# Fitting a nanobody to a DUF6941 family protein

A surface built largely from strands poses a chemical problem: greasy side chains lie among polar groups and backbone edges, and a binder must cover the former without stranding the latter. Here that surface belongs to a DUF6941 family protein from Staphylococcaceae, and the binder is a nanobody.

Target sequence: MTKVKFIFCDNVEVIESLNHNVQYQITNPIEFIRLKTIPTYFSISMLIVLKDLLNKEETQLTLKIKNPNNVDIYDSGRNPIKPIPSNETFNVNVDLKNLFFDVVGDYKVQLFLDDNLTGEDYFTVLNE

Starting nanobody: QVQLQESGGGLVQAGGSLRLSCAKSGRTFSNLNMGWFRQAPGKEREFVAAIYVLTGYTNYADSVKGRFTILRDKGMNTAYLQMNSLEPEDTAVYYCAASRDLLGKPTDETFWGQGTQVTVSS

Backbone model:
Amino acid sequence: MTKVKFIFCDNVEVIESLNHNVQYQITNPIEFIRLKTIPTYFSISMLIVLKDLLNKEETQLTLKIKNPNNVDIYDSGRNPIKPIPSNETFNVNVDLKNLFFDVVGDYKVQLFLDDNLTGEDYFTVLNE
Amino acid sequence: QVQLQESGGGLVQAGGSLRLSCAKSGRTFSNLNMGWFRQAPGKEREFVAAIYVLTGYTNYADSVKGRFTILRDKGMNTAYLQMNSLEPEDTAVYYCAASRDLLGKPTDETFWGQGTQVTVSS
């Protein structure tokens, strides 16, 4: 069963270390987004880590974000991935510009593999 | 509604290069995947290349691998197709496409540009 972890943050960068090791630099990991005004547009980044991914040629990822009223504010569409060995992780570095935040509350983040909901998490938007 | 506008087509001698551009506009915040298809006279429209928004994955038809490169402009809704080492068999109308799924056959949900003519002379 594929395991999915979300790390929400201000920025994710890929840093290639010595001898083929890929590392990720995460700036300001967050569970809350504090906005002075709502509604507004705001950008968010995330690192998505998939473990125990089934190694199929036609596997496709979809990422969706829903506001607290279950309305889609983001839909990536279907994105193919290359097969990977079953003992490795697959990481997706996501940078989402200018999402529309219209409601205070918990925003649901959903990852689908081949249209099947495979992972789900949330982050909270606060008005400050 | 998504609108797509191609540019950059024209006449070129074999071995030459062209760069096609496709600007996506319209009020949708879904980041659709972008790609290119082509249609030669008397033939079905065929896949050329795609670039995927979430993963950055690129895919190419076998006939263009190594010669064509699909690119996407960061922060803009523009895809490019760099076509090098052009052959007369590349002569076609090139269509920009945007869709949730650019692999396989187009669907009713695929958005299309008007097409731009590429003609490769011997």

All structures and binding effects described here are computed, not measured. Numbering runs sequentially along each chain rather than by an antibody scheme. Each variant is compared with its parent, the best design so far, and all mutations are in the binder.

## The binding loops across the target's face

In CDR2, Leu54 lies against target Leu63, Ser76, Asn79, Val92 and Val94, and its backbone hydrogen-bonds to Asn79. Ser30 has no steady contact, and Asp101 grazes target Arg78. Are aspartate in place of Ser30, tyrosine in place of Leu54 and threonine in place of Asp101 together a predicted upgrade?

No, they are a large downgrade, with no reliable pose. Tyrosine may be too bulky for leucine's spot, but any of the mutations could be responsible.

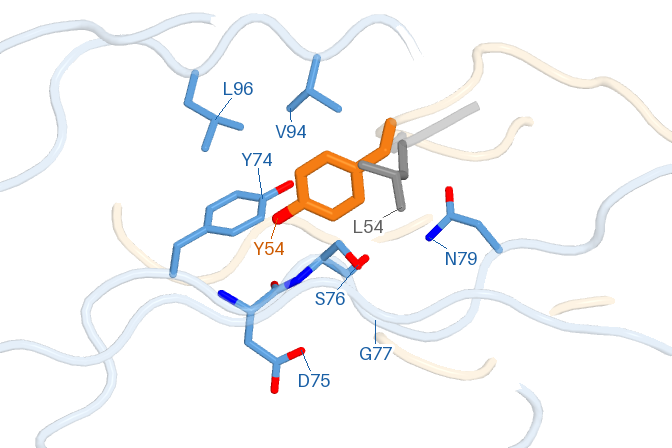
Tyrosine in place of Leu54, overlaid on the parent's pose near target Ser76, Asn79 and Val94, with the old side chain gray, the new one orange and target residues blue. These views use one predicted model apiece and draw its polar contacts as dashes; the text counts only contacts that most of the models share.

Leu102 in CDR3 makes no lasting contact with the target. Is glycine in its place tolerated without loss of predicted affinity?

No, affinity is expected to fall, and the pose becomes uncertain. Contacts do not explain this; glycine may loosen the loop.

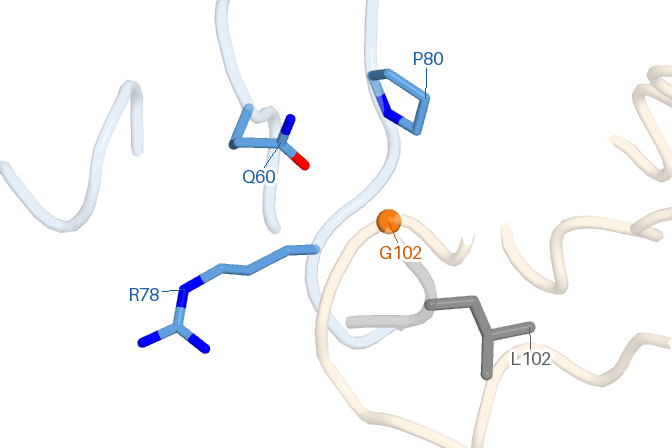
Glycine in place of Leu102, near target Gln60, Arg78 and Pro80.

Asn31 rests on target Tyr74, Leu54 on the hydrophobic patch around target Val94, and Thr55 on target Asn79. Is a variant with threonine in place of Asn31 and glycine in place of both Leu54 and Thr55 predicted to bind worse than the parent?

Yes, far worse, with no dependable placement. Stripping the leucine from its patch is a plausible cause, though it is not tested alone.

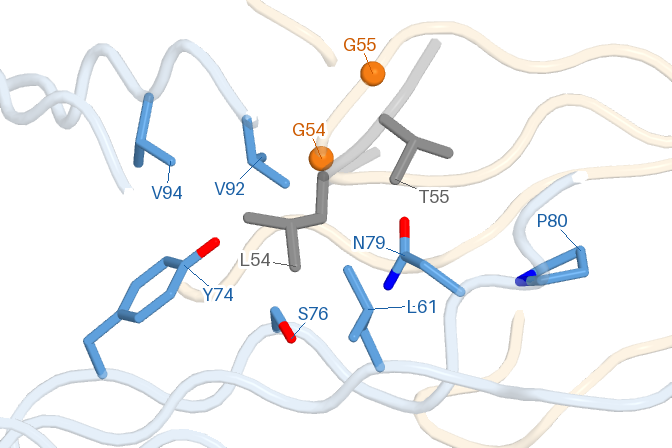
Glycines in place of Leu54 and Thr55, overlaid on the parent's pose near target Asn79, Val92 and Val94.

Tyr52 touches target Asn79 and Pro80, Tyr57 touches target Pro80 and Lys82, and Arg100 skims target Asp75, Gly77 and Arg78. With asparagine in place of Tyr52, arginine in place of Tyr57 and lysine in place of Arg100, is modelled binding less or more avid?

Much less avid, and no trustworthy pose emerges. Aromatic rings pack well on proline, so removing both may be costly.

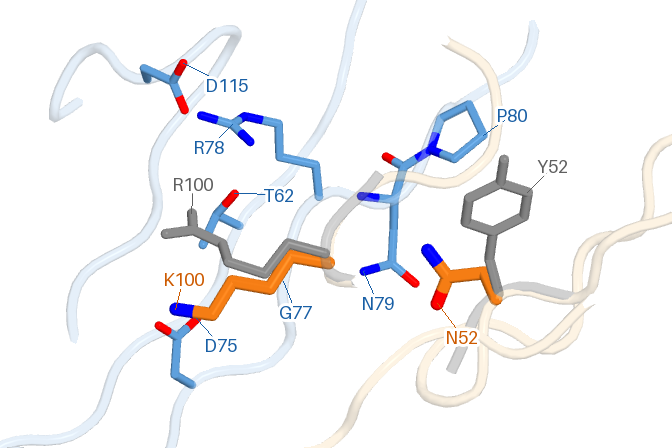
Lysine in place of Arg100 and asparagine in place of Tyr52, overlaid on the parent's pose near target Asp75, Asn79 and Pro80.

## CDR1 and the contacts around target Asn79

Phe29 leans on target Tyr41, Val53 brushes target Ser76 and Asn79, and Arg100 has only glancing contacts. How do methionine in place of Phe29, serine in place of Val53 and aspartate in place of Arg100 affect predicted binding?

The variant probably matches the parent. Met29 meets target Ile73, while Ser53 hydrogen-bonds to the backbone of target Ser76 and, through its own backbone, to Asn79. Asp100 pairs backbones with target Arg78. New hydrogen bonds may merely replace bonds to water.

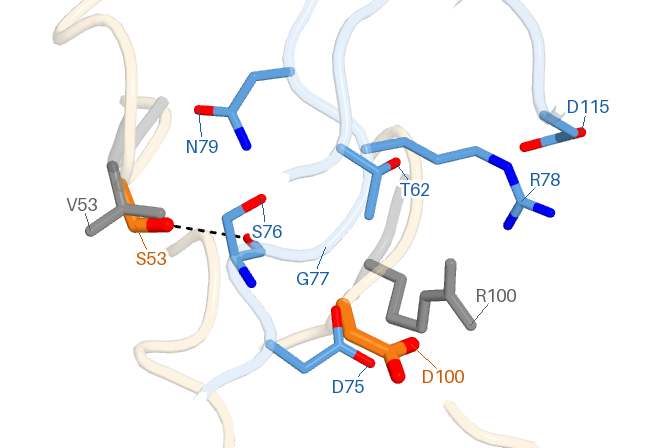
Aspartate in place of Arg100 and serine in place of Val53, near target Ser76, Arg78 and Asn79.

Asn33 lightly meets target Ser76, Arg78 and Asn79, Tyr57 covers target Pro80 and Lys82, and Asp101 grazes target Arg78. Do aspartate in place of Asn33, methionine in place of Tyr57 and glutamine in place of Asp101 outperform the parent in predicted binding?

No, they underperform badly, leaving the pose unresolved. The lost ring and the relocated negative charge are both suspects.

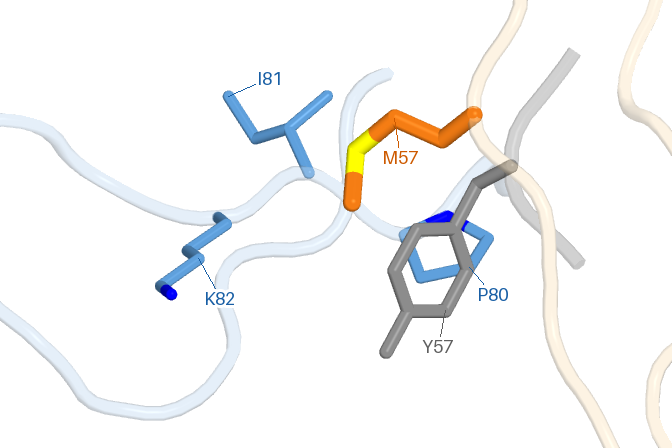
Methionine in place of Tyr57, near target Pro80, Ile81 and Lys82.

Phe29 contacts target Tyr41, Tyr52 contacts target Asn79 and Pro80, and Leu103 just reaches target Gln60 and Pro80. Are tyrosine in place of Phe29, isoleucine in place of Tyr52 and alanine in place of Leu103 a predicted upgrade?

No, they are a steep downgrade without a credible pose. Thinner cover over target Pro80 might contribute.

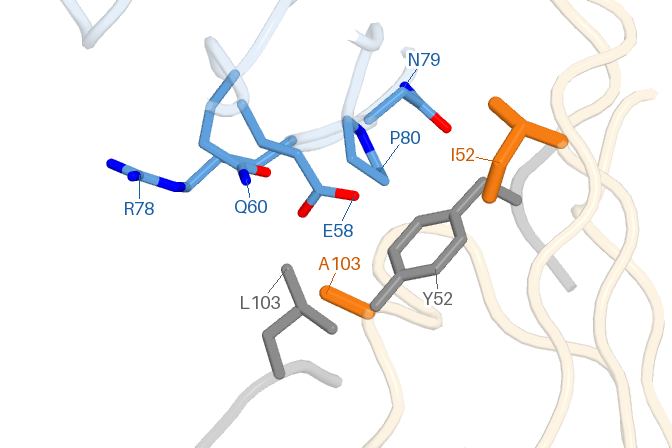
Isoleucine in place of Tyr52 and alanine in place of Leu103, near target Gln60, Asn79 and Pro80.

Tyr52 sits by target Asn79 and Pro80, Leu54 in the hydrophobic patch, and Asp101 near target Arg78. Is phenylalanine in place of all three tolerated without loss of predicted affinity?

No, the expected loss is large, and the model cannot place the binder confidently. A ring at position 54 again accompanies a decline, but not in isolation.

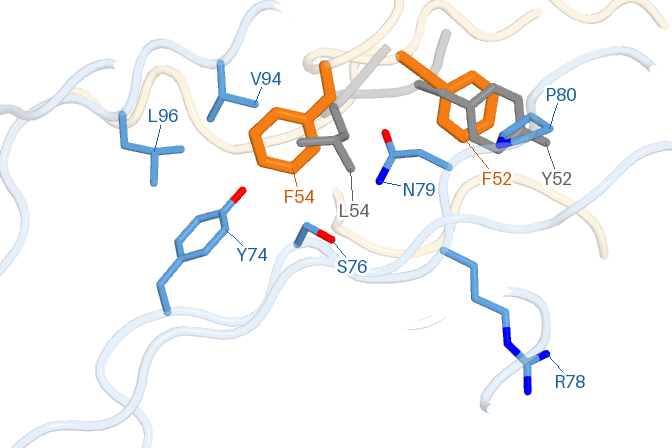
Phenylalanines in place of Leu54 and Tyr52, near target Asn79, Pro80 and Val94.

Phe29 lies on target Tyr41, while Asn33 and Tyr52 both border target Asn79. Is a variant with methionine in place of Phe29, aspartate in place of Asn33 and methionine in place of Tyr52 predicted to bind worse?

Yes, worse. Met29 and Asp33 hold no steady contact, Met52 only skims target Asn79 and Pro80, and Tyr57 leaves target Lys82. Elsewhere, Arg27 reaches target Tyr41, Asn31 bonds to the backbone of target Lys97, and Leu54 meets target Leu61. These gains apparently cannot offset the losses.

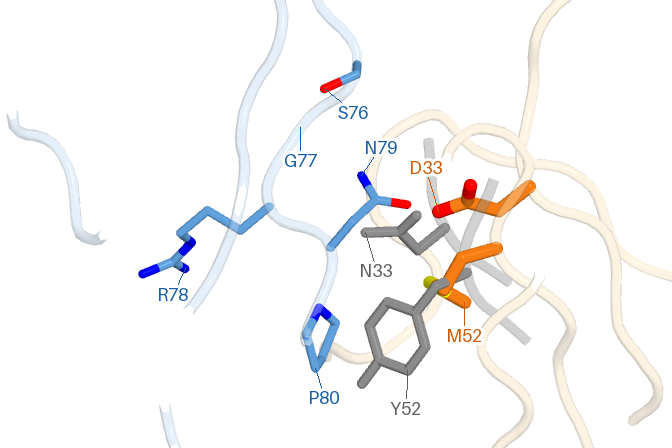
Methionine in place of Tyr52 and aspartate in place of Asn33, near target Arg78, Asn79 and Pro80.

## The CDR2 tip and its neighbors

Thr55 rests against target Asn79. With glycine in its place, is the nanobody predicted to bind less or more avidly?

Far more avidly, and this variant becomes the parent. Gly55 forms a backbone-to-backbone hydrogen bond with target Asn93. Leu54 gains target Leu61, while Asn31 packs on target Leu96 and bonds to the backbone of Lys97. Shedding the branched side chain probably lets the loop approach the strand. The earlier variant containing this glycine therefore likely suffered from its other mutations.

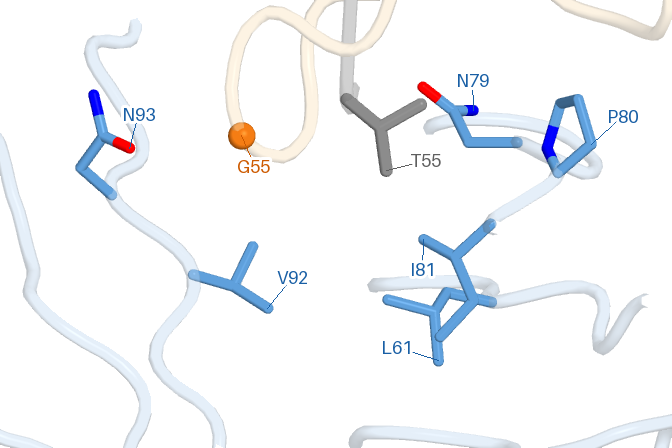
Glycine in place of Thr55, near target Asn79, Val92 and Asn93.

Asn33 has only faint contact with target Ser76, Arg78 and Asn79. How does leucine in its place affect predicted binding?

It probably underperforms the parent by a wide margin, with no convincing pose. Such light contacts explain little. Since both aspartate-containing variants also declined, the position may prefer a neutral polar side chain.

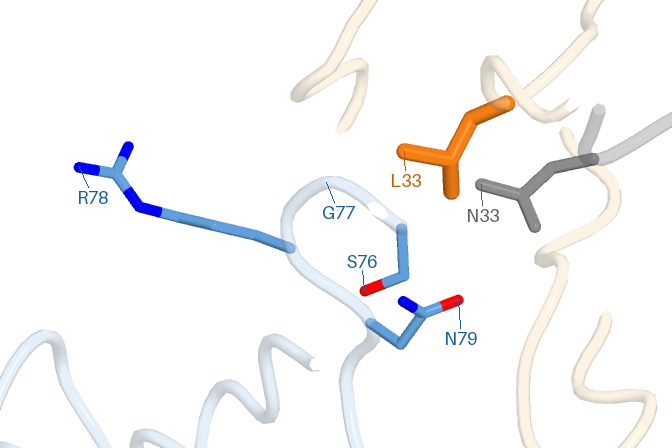
Leucine in place of Asn33, near target Ser76, Arg78 and Asn79.

Ser30 has no stable partner, and Asn59 grazes target Pro80. Leu54 contacts target Leu61, Leu63, Ser76, Asn79 and Val94, with a backbone bond to Asn79. Do methionine in place of Ser30, isoleucine in place of Leu54 and tyrosine in place of Asn59 outperform the parent in predicted binding?

Yes, and all three carry forward into the new parent. Met30 brushes target Lys97 and Asn98, and Ile54 keeps leucine's packing without the backbone bond. Tyr59 packs on target Pro80, which Tyr52 vacates, and hydrogen-bonds to its backbone. Arg100 gains a salt bridge with target Asp75. The new polar links may help, but this comparison cannot divide the credit.

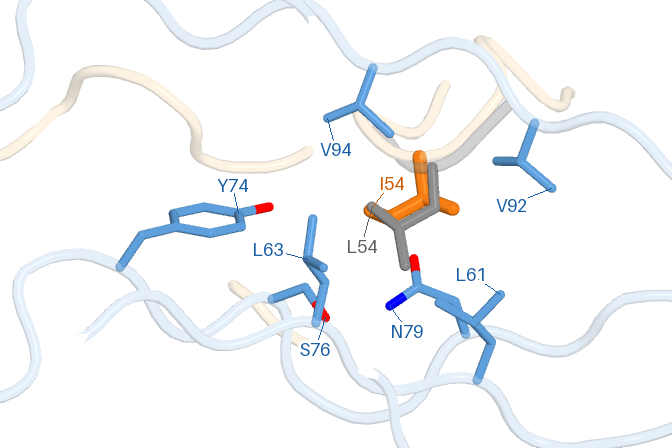
Isoleucine in place of Leu54, among target Leu61, Leu63, Asn79 and Val94.

Asn31 contacts target Tyr74, Leu96 and Lys97, bonding to that lysine's backbone. Ile54 occupies the hydrophobic patch, and Tyr59 holds target Pro80. Are aspartate in place of Asn31, phenylalanine in place of Ile54 and leucine in place of Tyr59 a predicted upgrade?

No, they are a severe downgrade, and the pose is unreliable. Aspartate and leucine lack the side-chain hydrogen-bond donors they replace, and phenylalanine may crowd the patch.

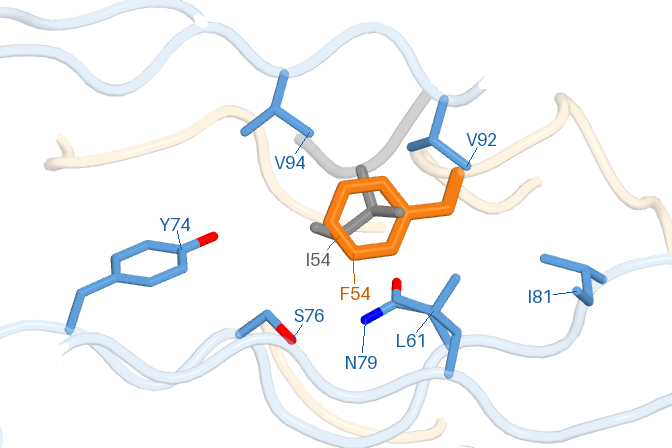
Phenylalanine in place of Ile54, near target Leu61, Asn79 and Val94.

## Side chains facing target Asp75, Leu61 and Pro80

Arg100 forms a salt bridge with target Asp75. Is phenylalanine in its place tolerated without loss of predicted affinity?

No, predicted affinity drops. Phe100 only grazes target Tyr74, Asp75 and Ser76, so the missing charge pair is the likely reason. Aspartate was tolerated here earlier, alongside other mutations, but that parent had no bridge to lose.

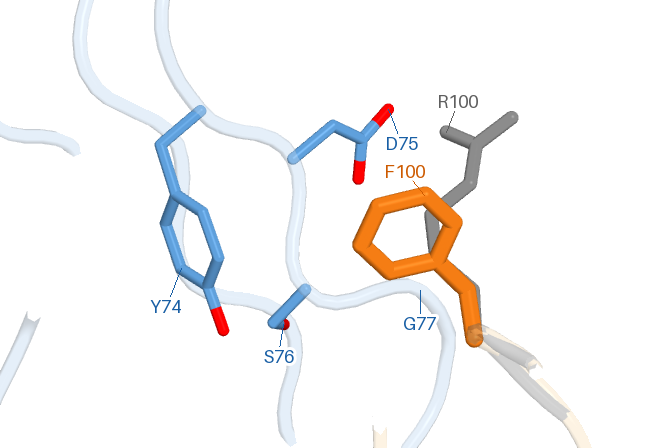
Phenylalanine in place of Arg100, near target Tyr74, Asp75 and Ser76.

Ile54 touches target Leu61, Leu63, Ser76, Asn79 and Val94. Is a variant with leucine in its place predicted to bind worse?

No, they are comparable, and the parent stays. Leucine keeps these contacts except Leu61. Either aliphatic shape seems to fit, suggesting that isoleucine did not drive the earlier gain.

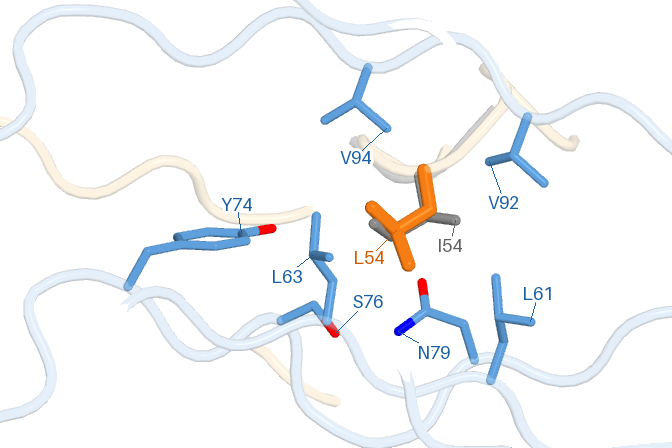
Leucine in place of Ile54, among target Leu61, Leu63 and Val94.

Tyr59 packs on target Pro80 and hydrogen-bonds to its backbone. With methionine in its place, is modelled binding less or more avid?

Less avid. Met59 still touches the proline, and Tyr52 returns to it, but the hydrogen bond is gone. Packing alone apparently cannot replace tyrosine's ring and hydroxyl.

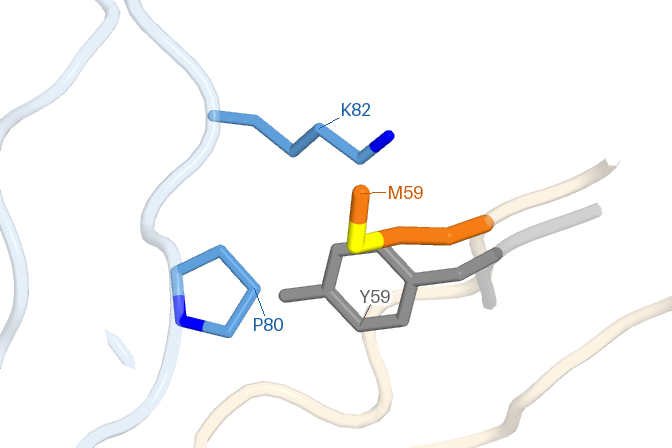
Methionine in place of Tyr59, near target Pro80 and Lys82.

In this parent, Tyr57 lies against target Ile81 and Phe90. How does phenylalanine in its place affect predicted binding?

It probably matches the parent, which is retained. Phe57 keeps both contacts, so the hydroxyl appears dispensable here.

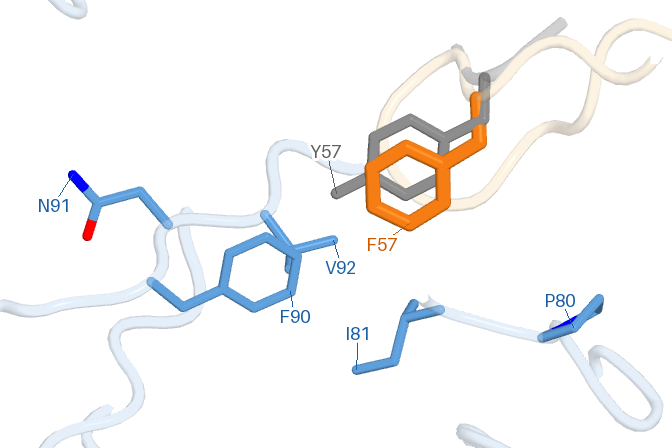
Phenylalanine in place of Tyr57, near target Ile81 and Phe90.

## What this target wants

The best design carries Met30, Ile54, Gly55 and Tyr59. It has a confidently modelled interface and is predicted to bind far better than the start.

Final nanobody: QVQLQESGGGLVQAGGSLRLSCAKSGRTFMNLNMGWFRQAPGKEREFVAAIYVIGGYTYYADSVKGRFTILRDKGMNTAYLQMNSLEPEDTAVYYCAASRDLLGKPTDETFWGQGTQVTVSS

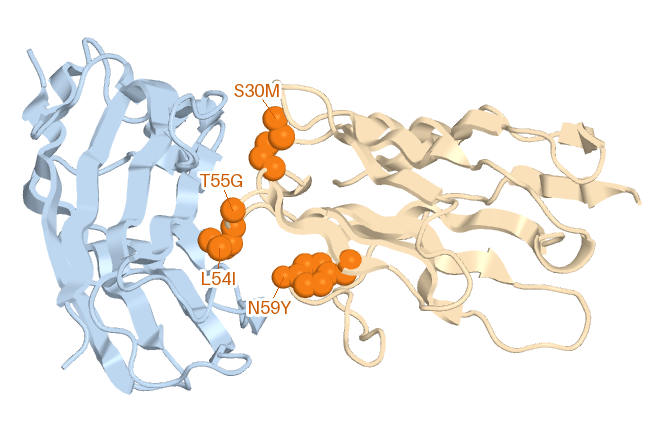
The final complex, with the target pale blue, the binder pale orange and side chains that differ from the start as orange spheres.

The predictions favor an interface centered on CDR2: leucine or isoleucine at position 54 against target Leu63 and Val94, glycine at 55 for backbone pairing with target Asn93, an aromatic ring at 57 over target Ile81 and Phe90, and tyrosine at 59 to cover and hydrogen-bond target Pro80. On the flanks, they favor Arg100 opposite target Asp75 and support keeping Asn31 by the backbone of target Lys97.

They argue against leucine at binder position 33, glycine at 102, methionine at 59 and phenylalanine at 100. Rings or glycine at 54, and replacements for Tyr52 or Asn31, also look risky, although that evidence comes only from combined mutations.